Biochemist: The target is Fork head transcription factor 1 from Spirotrichea, possibly just one domain of it: MVDKKNSTLDRGEEAYAKLVSENFRVFYMTELEVEIGREKKDNDPKYFCLAETGTLSKQHAKIFWDKDQNDFFIKNLSKNKIHVDFQELTNEKPPMRLKNMCPILMAKIKLYFLLPQDK

The starting nanobody, numbered sequentially along its chain, is: EVQLVESGGGLVQAGGSLRLSCAASGSISGVDQVGWYRQAPGKQRVVVASIIIIIGTGYSNSVKGRFTISRDNAKNTVYLQMNSLKPEDTAVYYCWLVRDFITQYWGQGTQVTVSS

Here is the predicted structure of the unmutated complex.
Amino acid sequence: MVDKKNSTLDRGEEAYAKLVSENFRVFYMTELEVEIGREKKDNDPKYFCLAETGTLSKQHAKIFWDKDQNDFFIKNLSKNKIHVDFQELTNEKPPMRLKNMCPILMAKIKLYFLLPQDK
Amino acid sequence: EVQLVESGGGLVQAGGSLRLSCAASGSISGVDQVGWYRQAPGKQRVVVASIIIIIGTGYSNSVKGRFTISRDNAKNTVYLQMNSLKPEDTAVYYCWLVRDFITQYWGQGTQVTVSS
Repeated sequence: MVDKKNSTLDRGEEAYAKLVSENFRVFYMTELEVEIGREKKDNDPKYFCLAETGTLSKQHAKIFWDKDQNDFFIKNLSKNKIHVDFQELTNEKPPMRLKNMCPILMAKIKLYFLLPQDK
Repeated sequence: EVQLVESGGGLVQAGGSLRLSCAASGSISGVDQVGWYRQAPGKQRVVVASIIIIIGTGYSNSVKGRFTISRDNAKNTVYLQMNSLKPEDTAVYYCWLVRDFITQYWGQGTQVTVSS
């Protein structure tokens, strides 16, 4: 069971996970399912606008909680490959498991997926 | 191309300390992560400690509080300070580096043997 209230995230924010980009931009996942893409959407907790660049799709990837496997997974929704944990992920492959500190590369943008840590 | 050379391994009694070094040479721009893995006899290679450049350090549960990873950017060298060594720390220790989130480099390994 994912525990939202006890997060290792900065500023005491409560989230299931966070995404940290190479330019130190942080997106806090307050929902168990988040799409990533290029659309600017105000106050949508289920959508992360990673960058407003044409190299990203509007629906580029999706991170979601799989309750049967008790972990977060990522699925590629774009025509372009992404890399997850240094392995190639195309939209024809099944979702890949996300572990803490998992590196993700999409549209040349570097991200890390982070889970809350116990104190 | 990146080359990694480990040093500092050897034989040590339980409770002792060793400091491993890993010198990196070649095209080292774009390094995202560096770290140490180990492989005990008959076991799979597993992570020991890592530095994710934009995040910080991480340790396996078996070494937390005993091992410290550090980096000297001027020398392009990564260190693993290993204190309170136990026989179960006996393994070949490998330096590891990732560039551009895709390309992984490994050293040849250095043996650490901890006697009881």

Structural biologist: Every structure and binding outcome we discuss comes from computation rather than measurement.

Biochemist: The first trial is I55V, in the nanobody's CDR2. What happens?

Structural biologist: Predicted affinity falls. Ile55 rests against the target's Val20, Tyr112 and Leu114, and valine, one carbon shorter, may fill that hydrophobic patch less well. The variant's placement is uncertain, and Ile55 stays.

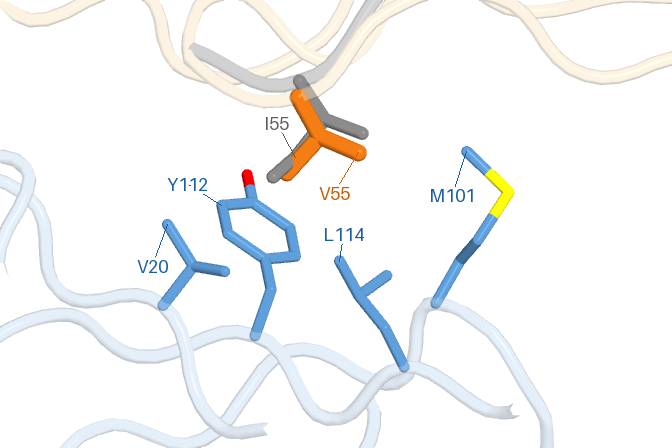
I55V beside target Val20, Met101, Tyr112 and Leu114, with the old side chain gray, the new one orange and the target's residues blue. These views use one predicted model apiece and draw its polar contacts as dashes; a bond that most other predictions lack is treated as absent in the text.

Biochemist: What about G58K in CDR2 with F101L in CDR3?

Structural biologist: Predicted binding is improved, and this becomes the parent sequence. Gly58 has no steady contact, whereas Lys58 reaches the target's Met101, probably with its hydrocarbon stem. The binder's Leu101 keeps target Pro103, Leu105 and Lys110 but gives up phenylalanine's contacts with Ile104, Leu111 and Tyr112. Either mutation could account for the gain.

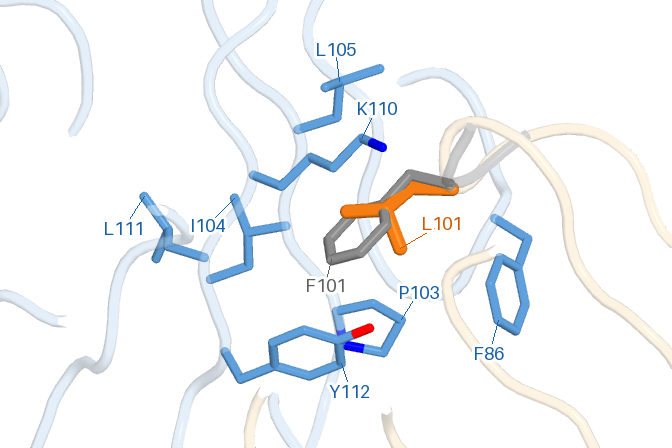
F101L among target Pro103, Ile104, Leu105, Lys110, Leu111 and Tyr112.

Biochemist: And I54K with I55Y, both in CDR2?

Structural biologist: Predicted affinity falls sharply, and no reliable pose emerges. In the parent sequence, Ile54 lies on target Phe24 and Tyr112, while Ile55 covers its hydrophobic patch. A charge and a bulky ring may both suit this surface badly, so the isoleucines remain.

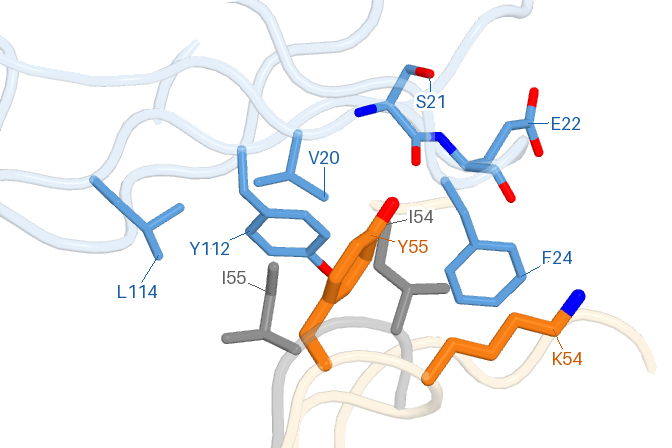
I54K and I55Y laid onto the earlier design's pose, near target Val20, Phe24, Tyr112 and Leu114.

Biochemist: How does D32Y, in CDR1, fare?

Structural biologist: It is a much poorer predicted binder. Asp32 forms a salt bridge with the target's Lys110, which neutral tyrosine cannot do. That loss is a plausible cause, though the variant cannot be placed with confidence.

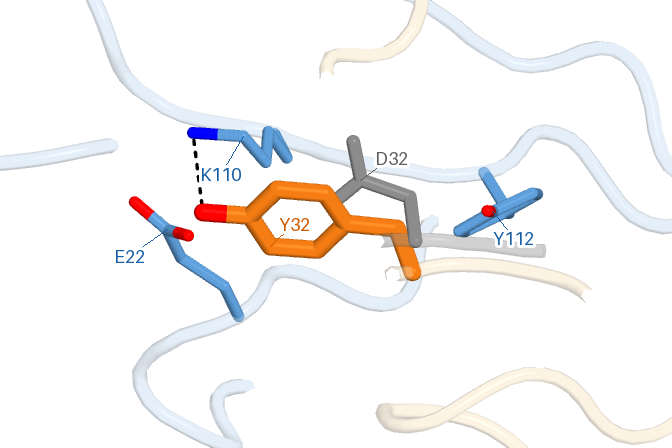
D32Y with target Glu22, Lys110 and Tyr112.

Biochemist: Suppose the binder takes L101E.

Structural biologist: Predicted binding is greatly reduced, with no dependable pose. Leu101 sits against target Pro103, Leu105 and Lys110. Glutamate might seem a partner for the lysine, but putting a charge against the other two, both nonpolar, probably costs more than it returns.

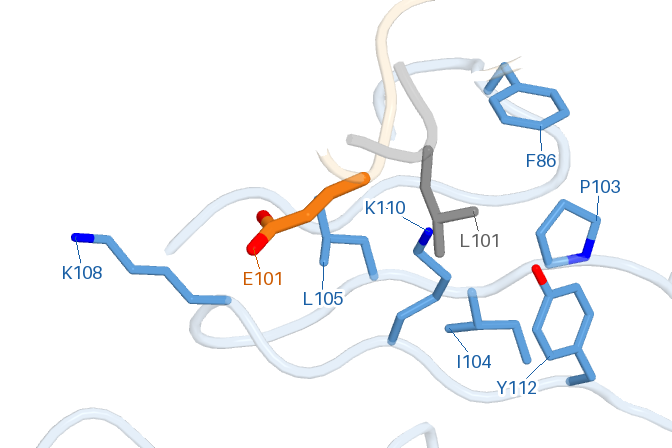
L101E near target Pro103, Leu105, Lys108 and Lys110.

Biochemist: What does V98K do in CDR3?

Structural biologist: Predicted affinity falls steeply. Val98 touches the target's Phe86, as do the binder's Trp96 and Gln104. A long, charged side chain may not fit that cluster, although the model leaves the variant's position unresolved.

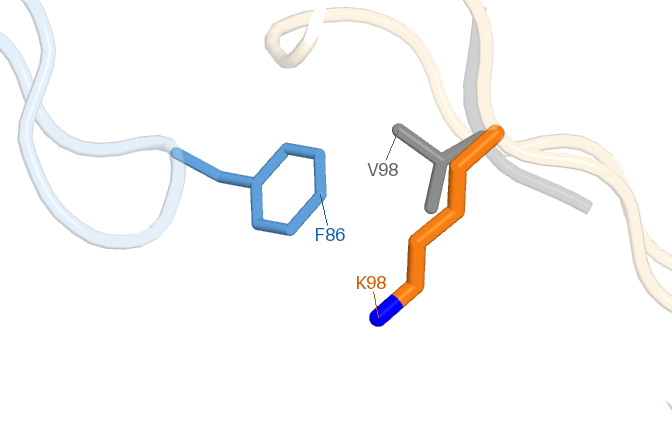
V98K next to target Phe86.

Biochemist: Next comes I54A, together with Q104Y in CDR3.

Structural biologist: The pair makes a far poorer predicted binder, without a trustworthy pose. Alanine removes most of the side chain lying on target Phe24 and Tyr112, while tyrosine adds bulk beside target Phe86. I can't separate the two effects, and neither mutation is kept.

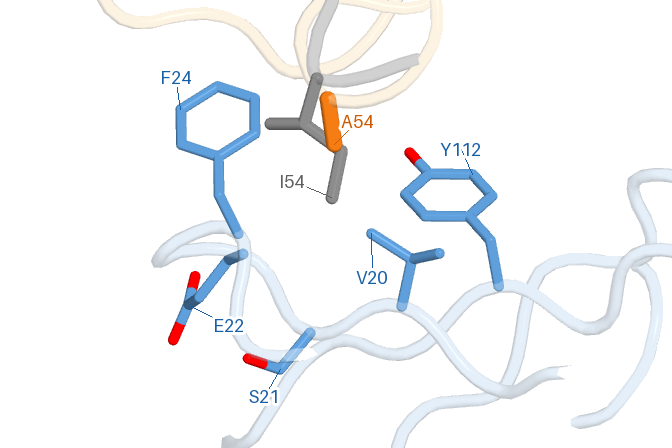
I54A near target Glu22, Phe24 and Tyr112.

Biochemist: And I52F, in CDR2?

Structural biologist: Predicted affinity rises, so Phe52 joins the parent sequence. Like isoleucine, it contacts target Met101 and Tyr112, but its broad ring probably fits better against the methionine sulfur and the aromatic neighbour. Elsewhere, the binder's Gln33 gains contact with Tyr112, while its Ile54 leaves target Phe24 and its Leu101 leaves target Leu105.

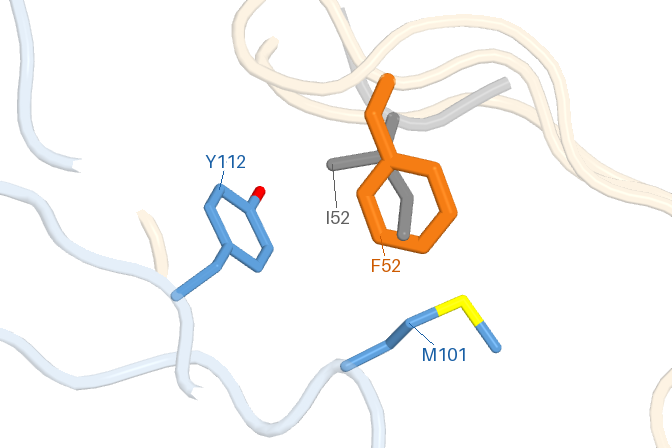
I52F with target Met101 and Tyr112.

Biochemist: What comes of combining D32I and L101K?

Structural biologist: Predicted binding is heavily reduced, and the pose is uncertain. Isoleucine cannot keep Asp32's salt bridge to target Lys110, and the new lysine would bring a like charge to where Leu101 meets that same residue. Either could be responsible.

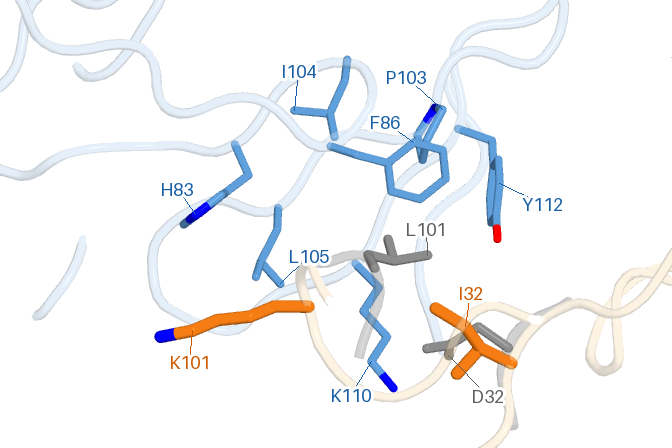
D32I and L101K laid onto the earlier design's pose, near target Pro103, Leu105, Lys110 and Tyr112.

Biochemist: How about D32G alone?

Structural biologist: Predicted affinity falls a long way, with no settled pose. Glycine can also loosen a loop, but since tiny and bulky replacements both fare badly, the likeliest shared cause is losing the charge that pairs with target Lys110.

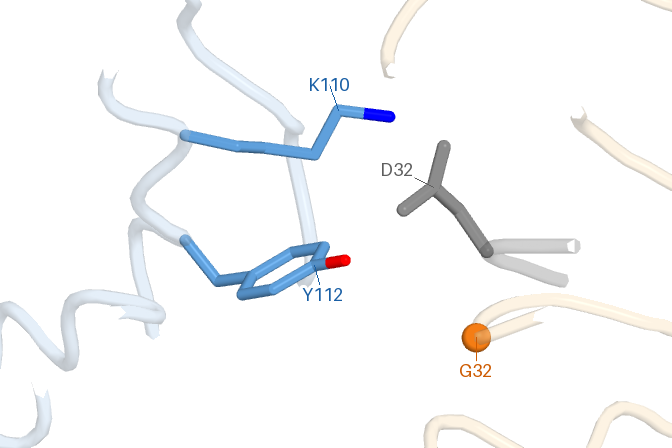
D32G beside target Lys110 and Tyr112.

Biochemist: Then there is F52I with L101W.

Structural biologist: This is a much poorer predicted binder, and it cannot be positioned reliably. Returning to Ile52 undoes the earlier gain at target Met101 and Tyr112. Tryptophan may also be too large for leucine's place against target Pro103 and Lys110, but this trial doesn't isolate it.

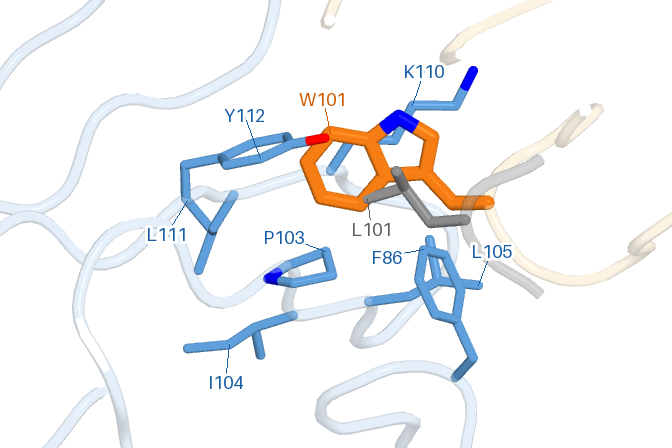
L101W among target Pro103, Leu105, Lys110 and Tyr112.

Biochemist: What do F52H and K58T do?

Structural biologist: Predicted binding is strongly reduced. His52 only grazes target Met101 and Tyr112, whereas Thr58 still contacts Met101 as lysine does. That points to the smaller, more polar histidine ring, though threonine may contribute.

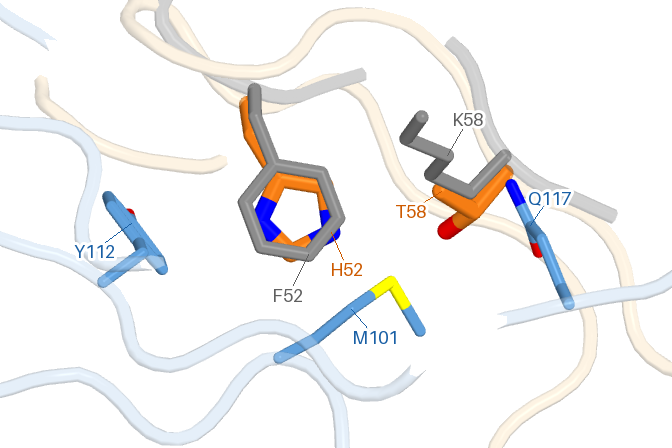
F52H and K58T with target Met101, Tyr112 and Gln117.

Biochemist: And Q33Y, in CDR1?

Structural biologist: Predicted affinity falls markedly. Gln33 lies against the target's Tyr112 and hydrogen-bonds to it. A large, rigid ring may crowd that spot, but with no credible pose for the variant, this is only an inference.

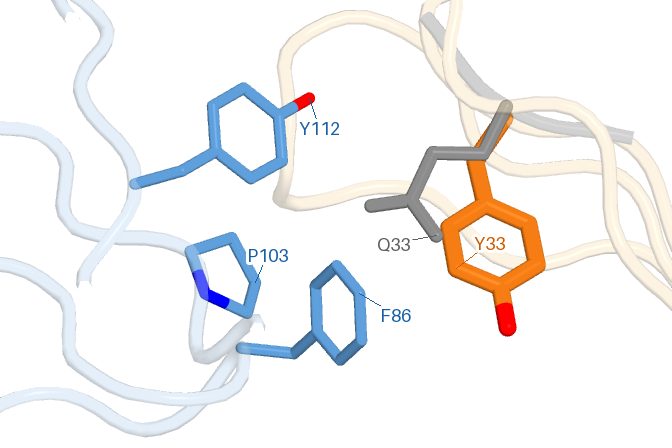
Q33Y near target Phe86, Pro103 and Tyr112.

Biochemist: What about D32N with L101Y?

Structural biologist: Together they give a far poorer predicted binder, with its placement in doubt. Asparagine keeps aspartate's shape but lacks the charge for target Lys110. Tyrosine adds bulk and a hydroxyl beside target Pro103, so the cause remains ambiguous.

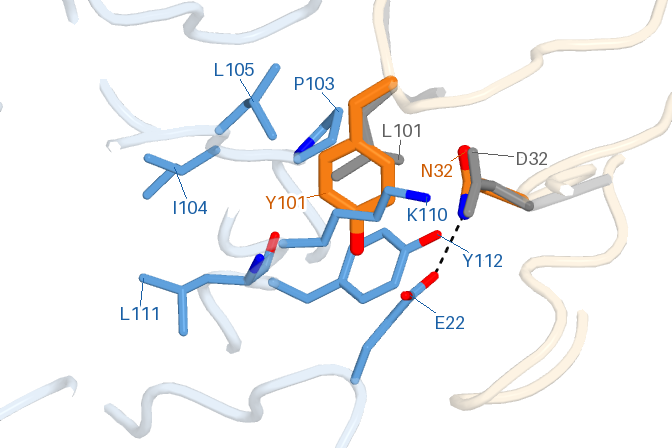
D32N and L101Y near target Pro103, Leu105, Lys110 and Tyr112.

Biochemist: And D32N paired with I102W, in CDR3?

Structural biologist: Predicted binding is severely reduced, again without a convincing pose. The salt bridge to target Lys110 cannot form, which might be explanation enough. Tryptophan could also disturb the fit that Ile102 has against target His83 and Leu105.

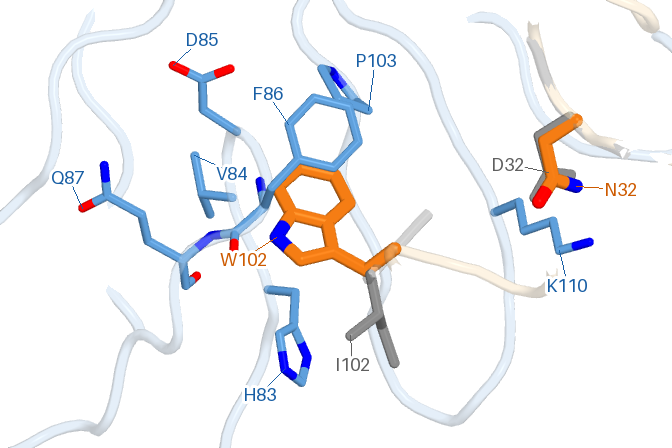
D32N and I102W laid onto the earlier design's pose, near target His83, Phe86, Pro103 and Lys110.

Biochemist: How does F52L compare with the parent sequence?

Structural biologist: Predicted affinity falls substantially. Leu52 still touches target Tyr112 but loses Met101. Hydrophobicity alone seems insufficient here, and phenylalanine's shape and reach probably matter, so it stays.

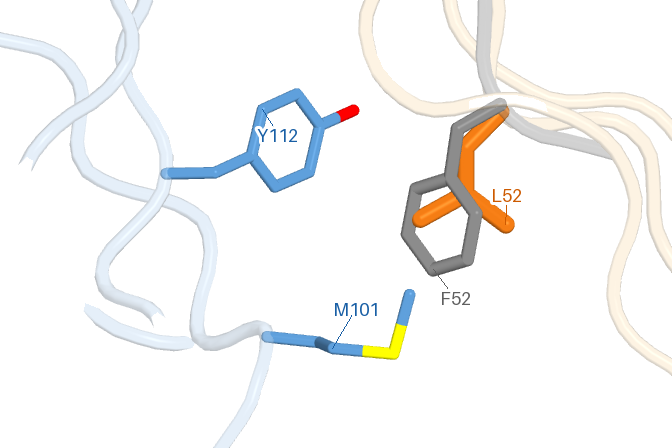
F52L with target Met101 and Tyr112.

Biochemist: What happens with I54Y and K58F?

Structural biologist: The result is a much poorer predicted binder. Ile54 now contacts target Glu22, Lys110 and Tyr112, whereas Tyr54 keeps only Glu22 and picks up Phe24. Phe58 still meets target Met101. The binder's Ile55 loses target Val20, and its Asp100 gains a salt bridge to Lys110. Disturbed CDR2 packing may outweigh that bridge, but neither mutation can be singled out.

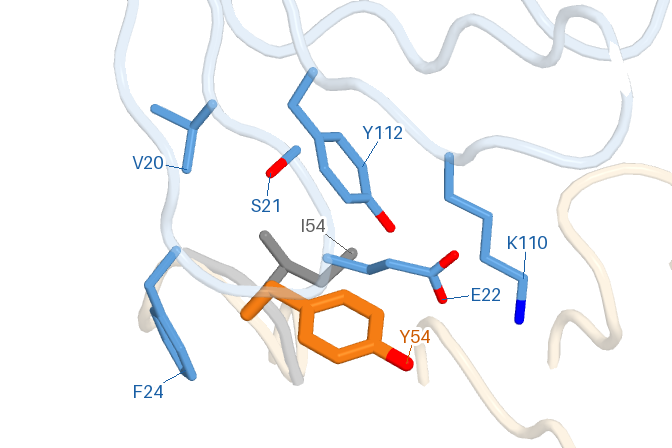
I54Y among target Val20, Glu22, Phe24, Lys110 and Tyr112.

Biochemist: And Q33I with V98A?

Structural biologist: Predicted binding is improved, and both mutations are kept. Ile33 gives up the hydrogen bond to target Tyr112 and only brushes that residue and Phe86, while Ala98 retains valine's contact with Phe86. The binder's Asp100 gains a salt bridge to target Lys110, and its Leu101 reaches Tyr112. Perhaps the pair lets CDR3 settle closer, though neither mutation alone can take the credit.

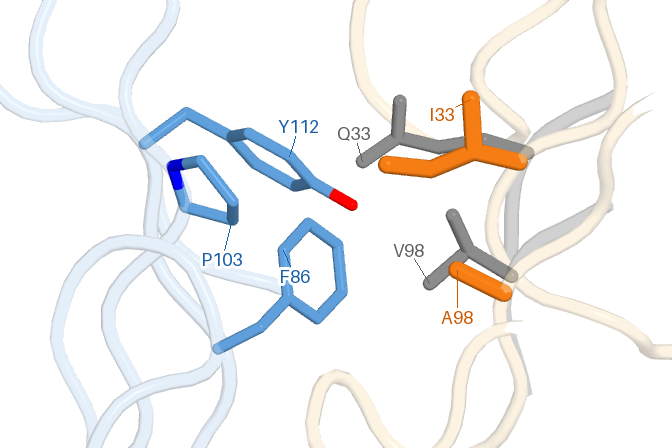
Q33I and V98A with target Phe86, Pro103 and Tyr112.

Biochemist: Which design is best overall?

Structural biologist: That one, carrying Q33I, I52F, G58K, V98A and F101L. It is a far better predicted binder than the start, with a confidently modelled interface. Its sequence is: EVQLVESGGGLVQAGGSLRLSCAASGSISGVDIVGWYRQAPGKQRVVVASIFIIIGTKYSNSVKGRFTISRDNAKNTVYLQMNSLKPEDTAVYYCWLARDLITQYWGQGTQVTVSS

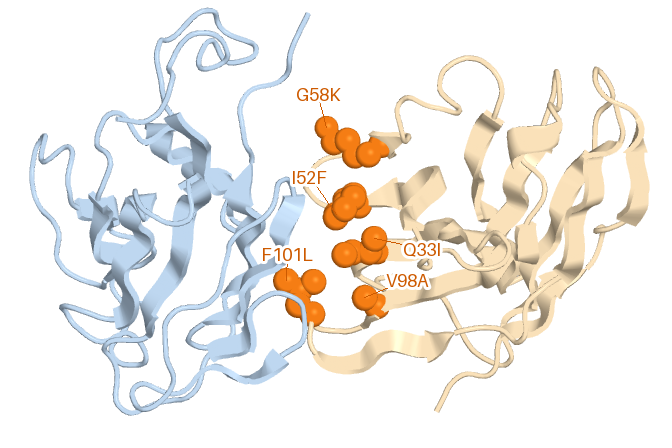
The whole final complex, with the target pale blue, the binder pale orange and the side chains that differ from the start as orange spheres.

Biochemist: So what does this target want from a binder?

Structural biologist: The predictions favor close hydrophobic packing on its strands, with negative charge beside its Lys110. In CDR2, that means aromatic Phe52 against target Met101 and Tyr112, Ile54 against Glu22 and Tyr112, and Ile55 across Val20, Met101, Tyr112 and Leu114, with Lys58 also touching Met101. The binder's Asp32 and Asp100 both pair with Lys110, and every variant lacking Asp32 fares much worse.

In CDR3, they favor nonpolar Leu101 on target Pro103, Lys110 and Tyr112, and Ile102 on His83 and Leu105. A small side chain at binder position 98 joins Trp96 and Gln104 around target Phe86.

On the binder, they argue against neutralizing Asp32, shortening Ile55, replacing Phe52, or introducing tyrosine at 33, lysine at 98 or glutamate at 101. Larger rings at 54, 55, 101, 102 and 104 also look unfavorable, though that evidence comes only from paired mutations.